Researcher: The target is cell division protein DivIVA from unclassified Candidatus Rokubacteria: MADRYFNPADVEALIPELTAVMERIRDARRDVMAVEERMKTEQQRITMAGGAAFDRDAWRADQERRERLIERMRTGLEAITRLGGVTKDLDLGLVDFPHMREGREVNLCWKFGEKAIGYWHGLDEGYAGRKPL

The starting nanobody, numbered sequentially, is: EVKLVESGGGLVQPGGSLRLSCAASGFPLIFLVLGWYRQTPGKQRDLVADINHVGRANYGDSVKGRFTISRDNTKNTVYLQMNSLKPEDTAVYYCAARSLFGSGRIYWGQGTQVTVSS

Here is the predicted structure of the unmutated complex.
Amino acid sequence: MADRYFNPADVEALIPELTAVMERIRDARRDVMAVEERMKTEQQRITMAGGAAFDRDAWRADQERRERLIERMRTGLEAITRLGGVTKDLDLGLVDFPHMREGREVNLCWKFGEKAIGYWHGLDEGYAGRKPL
Amino acid sequence: EVKLVESGGGLVQPGGSLRLSCAASGFPLIFLVLGWYRQTPGKQRDLVADINHVGRANYGDSVKGRFTISRDNTKNTVYLQMNSLKPEDTAVYYCAARSLFGSGRIYWGQGTQVTVSS
């Protein structure tokens, strides 16, 4: 059972903060992927050169940037959790909120970009199975 | 790329206990939904327990009240505490993970044998 249940209005009040937090997570994710691609390309270059021309300082800087970006994502995920959301997909920006509907536990479904709460789904369902309120 | 390594399997008498561990690397645990599955020869892998990133756990009916899943995000490790073991619990136990960054891919460990026998 969930620690707290939300009505649609409760979640709608959170949408501005949810949007801002999710935007920061998704931006950091994009930047992590760019750093990881750069590191992968550099590793391949070093392997082709037999280890010659390895730039230890540049490699360390990329590792440190990756770690900072991952920490930004962690902090954002934790902020969504403190708001009562259960994150389902960070690429699509999907967050569920526990809701009691006709005596049954269900999820209110929010997708990044939505300005209101208009959908729900069962605990065994996801975004594709969501139904209008 | 997520890598999972299980440990803690072995031979134990009925009524005994074991604690399985799964060390994760390659991605922070906070972004993963984690679980344990088990498989006996000739059968499909069955869900034993899973735990999402906020700590909510689900259990298979046959293990409820006897098994406990937990996660330690600071150690990048998920655990399965197995108490009151029965011969029917004999299986290979697999750690599994799914990422919140939606690929749908399930990452599997190598498996660890648990044998409950007199």

Modeller: All structures and outcomes here are computed predictions, not measurements.

Researcher: Does the binder with L100P and G102R in CDR3 bind more tightly than the starting design?

Modeller: No, it is predicted to bind far less tightly, so both are dropped. Originally, binder Leu100 rests against target Leu77 and Leu90, with a backbone-to-backbone hydrogen bond to the latter, while binder Gly102's backbone bonds to target Asp91. The variant cannot be placed reliably. Proline lacks an amide hydrogen and arginine adds bulk, so either could disturb this loop.

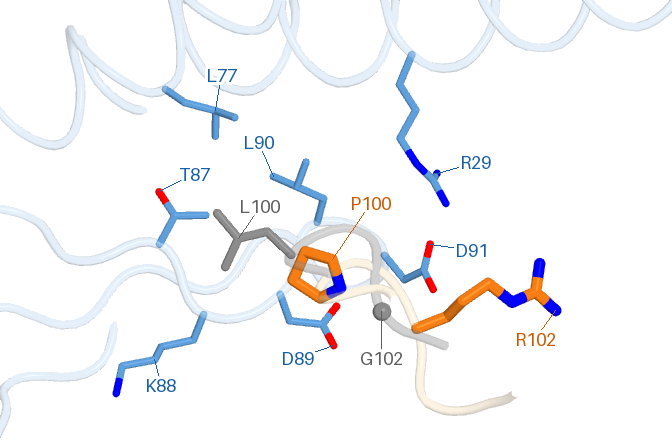
L100P and G102R near target Leu90 and Asp91, with old side chains gray, new ones orange and target residues blue. Here and below, any dashes link polar atoms that lie close in one sampled model; the description keeps to bonds found in a majority of the models.

Researcher: Would I30L in CDR1, N52D in CDR2 and G102A in CDR3 strengthen, weaken or preserve binding?

Modeller: Weaken it, by this estimate, so the starting design stays. Binder residue 30 still meets target Arg74 and Leu77, and binder residue 52 still grazes target Val86. The alanine loses glycine's hydrogen bond to target Asp91, though that doesn't establish which substitution is responsible.

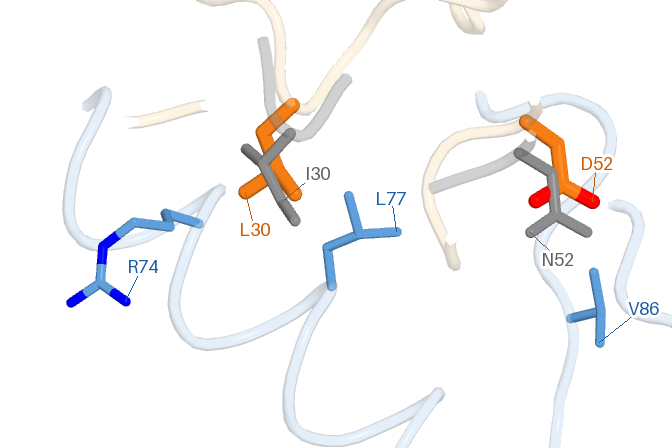
I30L and N52D beside target Arg74, Leu77 and Val86.

Researcher: Is V54L in CDR2, with L100V and F101L in CDR3, likely to harm binding?

Modeller: Yes, the predicted harm is large, and none is kept. In the starting design, binder Val54 contacts target Thr81, and binder Phe101 lies against target Arg29, Met73, Leu90 and Asp91. The variant has no dependable pose. All three replacements remain hydrophobic, which suggests that shape matters too.

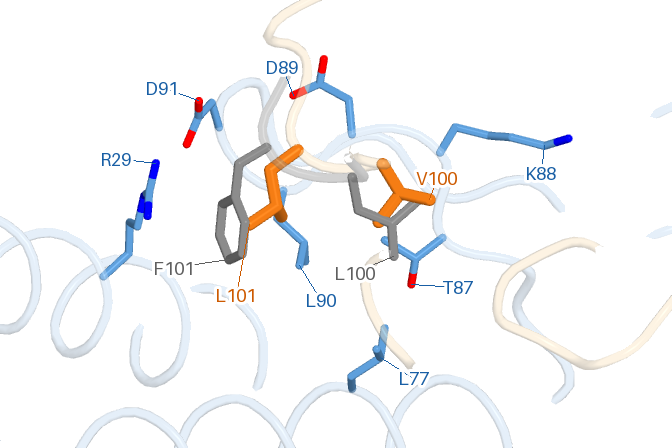
F101L and L100V, overlaid on the earlier pose, near target Arg29, Leu77 and Leu90.

Researcher: Summarise the binding consequence of I30V with V54I.

Modeller: Enhanced binding is predicted, making this the best design so far. The binder's smaller Val30 keeps target Arg74 but gives up Leu77, while its larger Ile54 reaches target Val86 as well as Thr81. Binder Phe101 also gains target Ile25. The added hydrophobic packing may explain the improvement, but neither substitution can be credited alone.

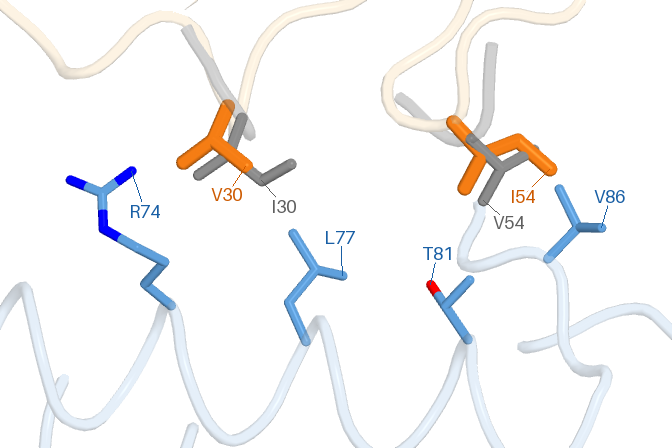
I30V and V54I with target Arg74, Leu77, Thr81 and Val86.

Researcher: Does adding R56H in CDR2, plus L100F and F101L, give tighter binding than the best design so far?

Modeller: No, the modelled binding is much weaker, so these are discarded. Binder Arg56 only brushes the target beforehand, whereas Leu100 and Phe101 pack extensively. That makes the CDR3 changes the likelier cause, although there is no trustworthy pose to check.

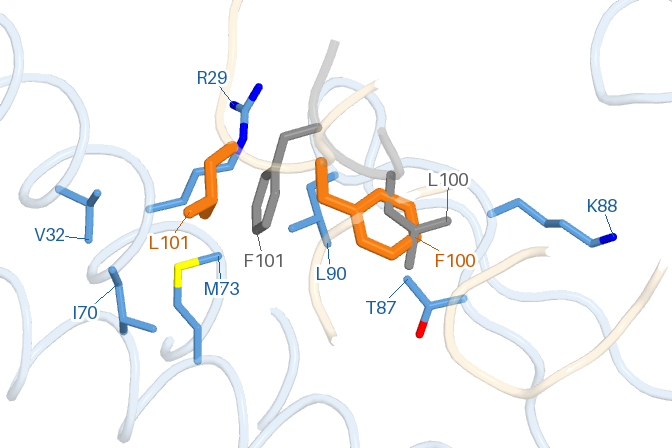
L100F and F101L near target Arg29, Met73 and Leu90.

Researcher: What is your estimate for G26D in CDR1 with F101Y?

Modeller: They greatly weaken predicted binding and are not kept. Binder residue 26 loses a faint contact with target Arg66. Binder Tyr101 keeps target Met73, gains Val32 and forms a backbone hydrogen bond with Arg29, but leaves Ile25, Leu90 and Asp91. Binder His53 also loses its packing against target Leu77 and Val86. The added hydroxyl may be a poor fit for phenylalanine's largely nonpolar site.

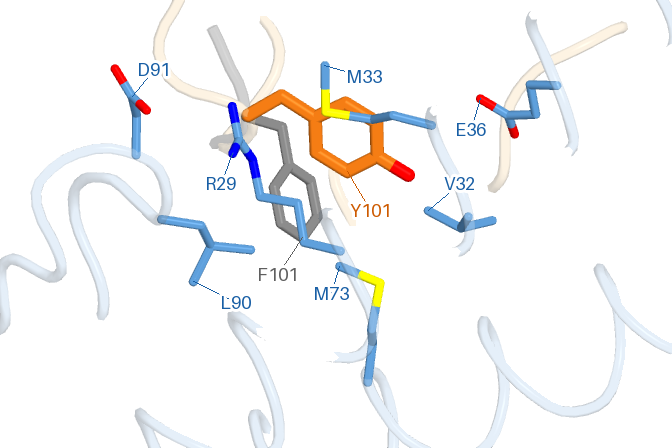
F101Y among target Arg29, Val32, Met73 and Leu90.

Researcher: Are L29F in CDR1, R56Q in CDR2 and S103T in CDR3 likely to be harmful?

Modeller: No, they are predicted to help, and all carry forward. Binder residue 29 has no stable target contact either way. Binder Gln56 skims target Val86, replacing arginine's marginal contacts with Met1, Ala2 and Glu105, and binder Thr103 just reaches target Asp91. Some packing is lost elsewhere, so the contacts don't explain the gain.

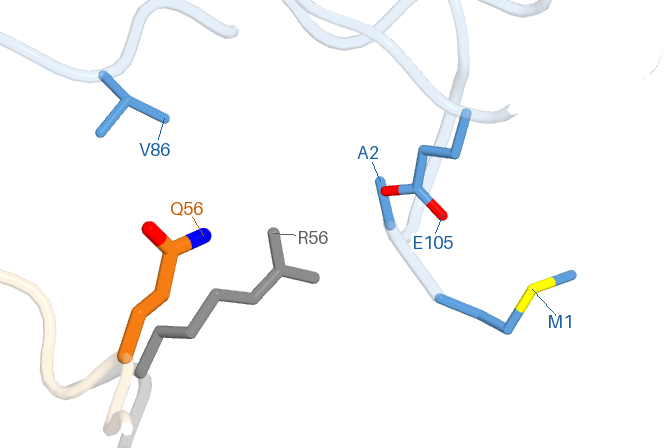
R56Q with target Met1, Ala2, Val86 and Glu105.

Researcher: What is the consequence of R98Y and G102D, both in CDR3?

Modeller: Enhanced binding in the prediction, so both join the best design so far. Their light contacts with target Lys88, Asp89 and Asp91 fade, but binder Thr103 now packs against and hydrogen-bonds to target Asp89. The pair may act indirectly, by repositioning the loop.

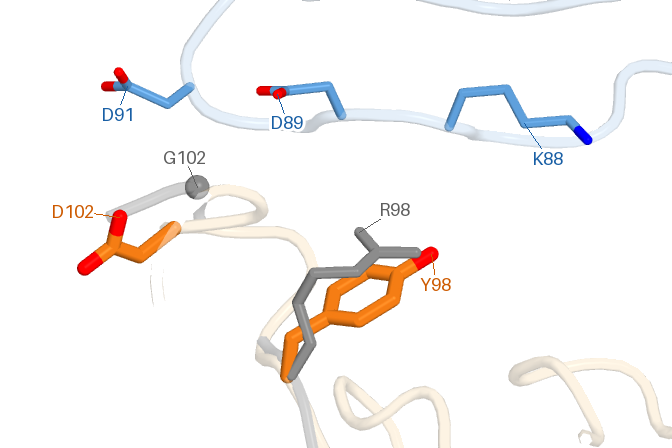
G102D and R98Y near target Lys88, Asp89 and Asp91.

Researcher: Does the variant with I54V and F101M bind more tightly than that design?

Modeller: No, less tightly as modelled, so neither stays. Binder Val54 retains target Thr81 and Val86. Binder Met101 keeps target Met73 and makes a backbone hydrogen bond with Arg29, but loses Ile25 and Leu90. A flexible chain may bridge these residues less well than a broad ring.

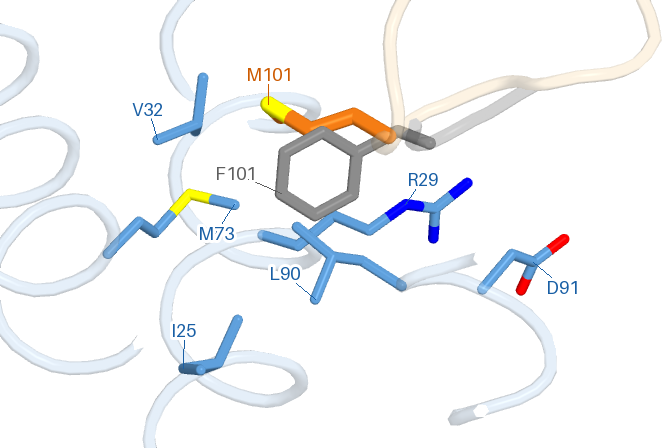
F101M with target Ile25, Arg29, Met73 and Leu90.

Researcher: Would F101L with T103I strengthen, weaken or preserve binding?

Modeller: Weaken it sharply, by this estimate, and both are dropped. The pose shifts, and binder Leu101 keeps target Arg29, Met73 and Leu90 but misses Ile25. Binder Ile103 still touches target Asp89, but lacks the hydroxyl to hydrogen-bond with it. Either loss could matter.

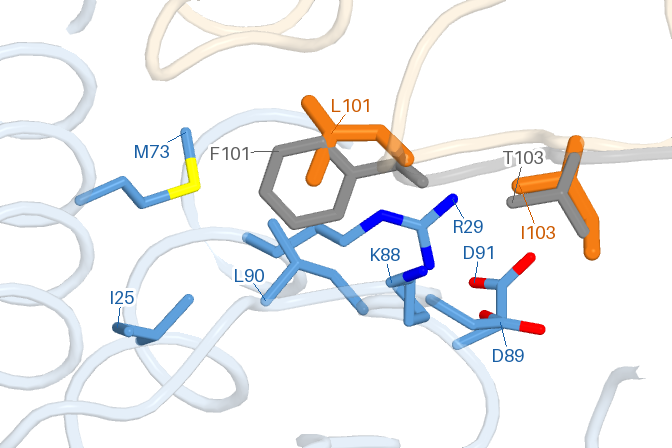
F101L and T103I near target Ile25, Met73 and Asp89.

Researcher: Are L100G and T103E likely to harm binding?

Modeller: Yes, severe harm is expected, so the design is unchanged. No reliable pose emerges. Glycine removes the side chain that lies against target Leu77, Thr87, Lys88 and Leu90, and glutamate could be repelled by target Asp89 and Asp91.

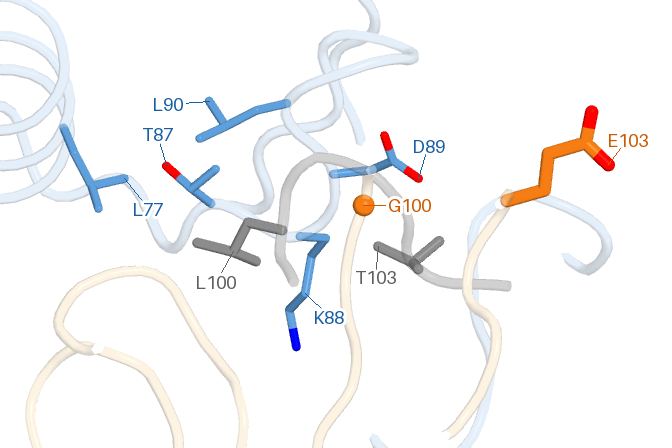
L100G and T103E, overlaid on the earlier pose, near target Leu77, Asp89 and Leu90.

Researcher: Summarise the effect of Q56Y with F101Y.

Modeller: Greatly reduced predicted binding, so neither is retained. Binder Tyr56 gains packing on target Val86, but binder Tyr101 again leaves target Ile25 and Leu90, now touching Val32 and Met33. Binder His53 again loses target Leu77. The repetition suggests that tyrosine suits position 101 poorly.

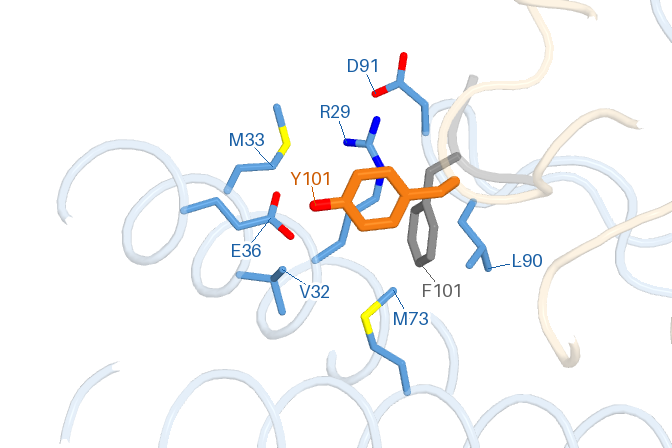
F101Y beside target Arg29, Val32, Met33 and Met73.

Researcher: Do I54S, L100F and T103E give tighter binding than the best design so far?

Modeller: No, computed binding is far weaker, and they are set aside. In a shifted pose, the binder's small, polar Ser54 scarcely reaches target Thr81. Binder Phe100 still packs against target Leu77 and Leu90 but loses the backbone bond to Leu90. Binder Glu103 gives up the bond to target Asp89 and sits near the similarly charged Asp91. Each could contribute.

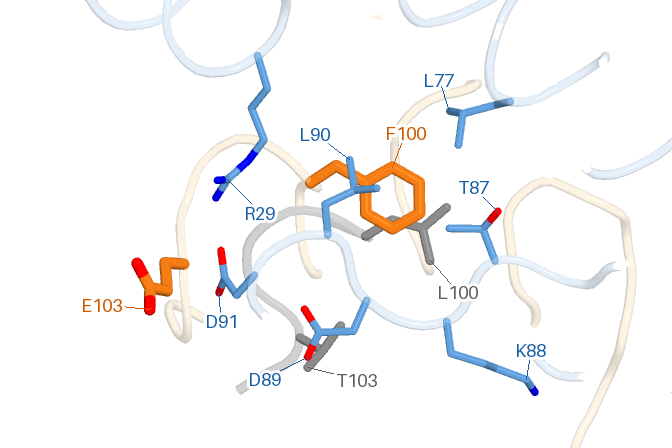
L100F and T103E with target Leu77, Asp89, Leu90 and Asp91.

Researcher: What is your estimate for I54W, L100Q and F101M?

Modeller: They weaken predicted binding greatly and are rejected. The pose is too uncertain to read contacts from. Plausible causes in the binder are extra bulk at 54, a polar amide at 100 and the missing ring at 101.

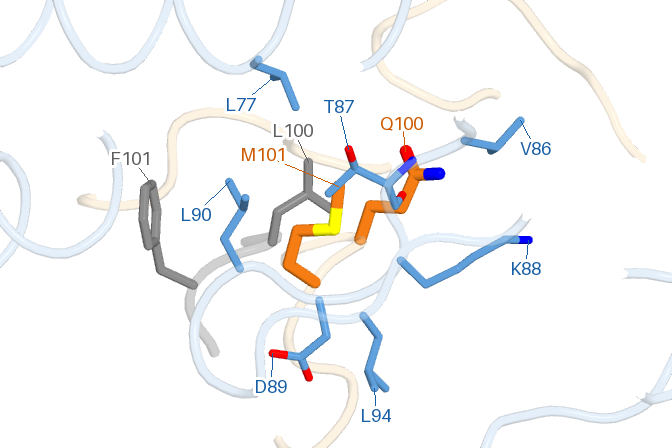
F101M and L100Q, overlaid on the earlier pose, near target Leu77, Thr87 and Leu90.

Researcher: Are F27L and F31N in CDR1, with Q56V, likely to be harmful?

Modeller: Yes, likely harmful by prediction, so none carries forward. The binder adopts a different pose, with none of the three steadily touching the target. Losing binder Phe31's packing against target Met73, Arg74 and Leu77 may matter most, since the other two positions have only glancing contacts to lose.

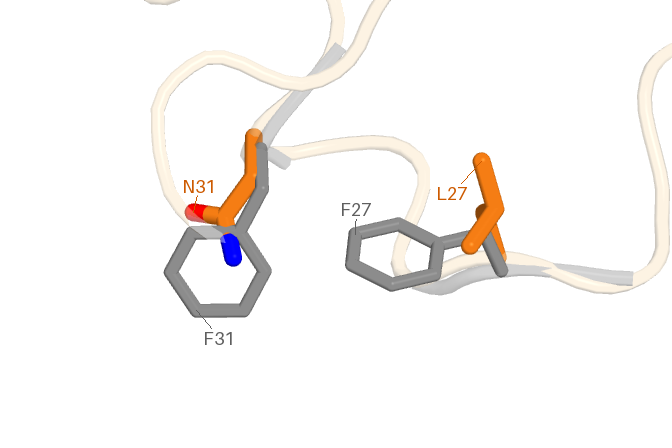
F31N and F27L, with the old binder overlaid on the new pose and no target residue close enough to draw.

Researcher: What is the binding consequence of I54L with L100Y?

Modeller: Much reduced binding is predicted, so both are dropped. The variant has no credible placement. Tyrosine may be too bulky for the site beside target Leu77 and Leu90, though leucine's different branching at binder position 54 could also contribute.

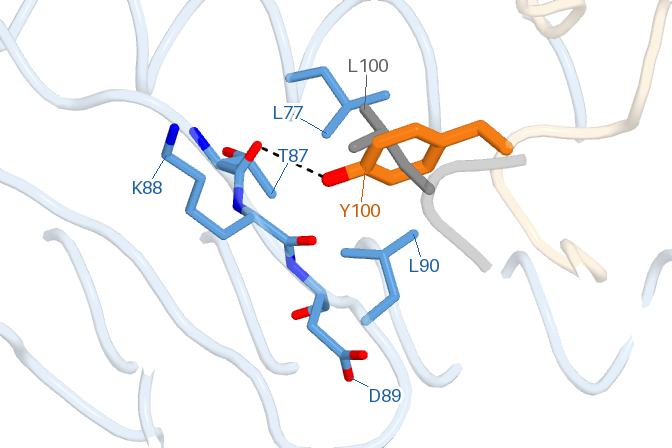
L100Y near target Leu77, Thr87, Lys88 and Leu90.

Researcher: Which design is best overall?

Modeller: The one carrying L29F, I30V, V54I, R56Q, R98Y, G102D and S103T, with a confidently modelled interface and far better predicted binding than the start: EVKLVESGGGLVQPGGSLRLSCAASGFPFVFLVLGWYRQTPGKQRDLVADINHIGQANYGDSVKGRFTISRDNTKNTVYLQMNSLKPEDTAVYYCAAYSLFDTGRIYWGQGTQVTVSS

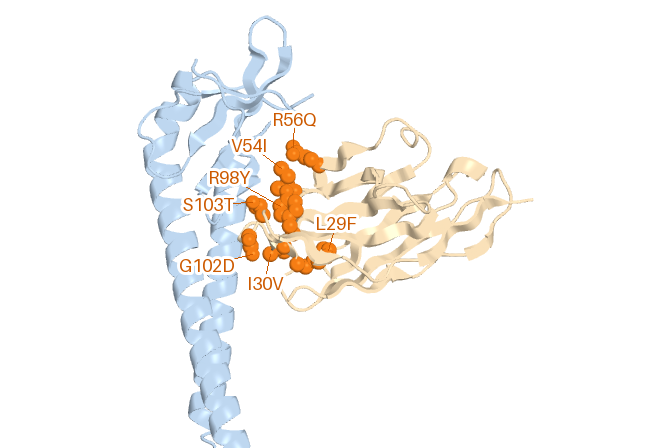
The final complex, with the target pale blue, the binder pale orange and side chains changed from the start as orange spheres.

Researcher: What does this target want from a binder?

Modeller: The predictions favor closely fitted hydrophobic side chains in CDR3. Binder Leu100 packs against target Leu77 and Leu90 and bonds to Leu90's backbone, while binder Phe101 spans target Ile25, Arg29, Met73 and Leu90.

Around these, they favor an aromatic binder Phe31 against the target helix bearing Met73, Arg74 and Leu77, supported by the binder's Pro28, Val30 and His53. Branched, nonpolar binder Ile54 suits target Thr81 and Val86, and binder Thr103 offers a small hydrogen-bonding partner for target Asp89.

They argue against replacing binder Leu100 or Phe101, even conservatively, since every such variant fares worse. Small polar residues at binder positions 31 or 54, and glutamate or isoleucine at 103, also look unfavorable. Because every step combines substitutions, these individual preferences remain inferences.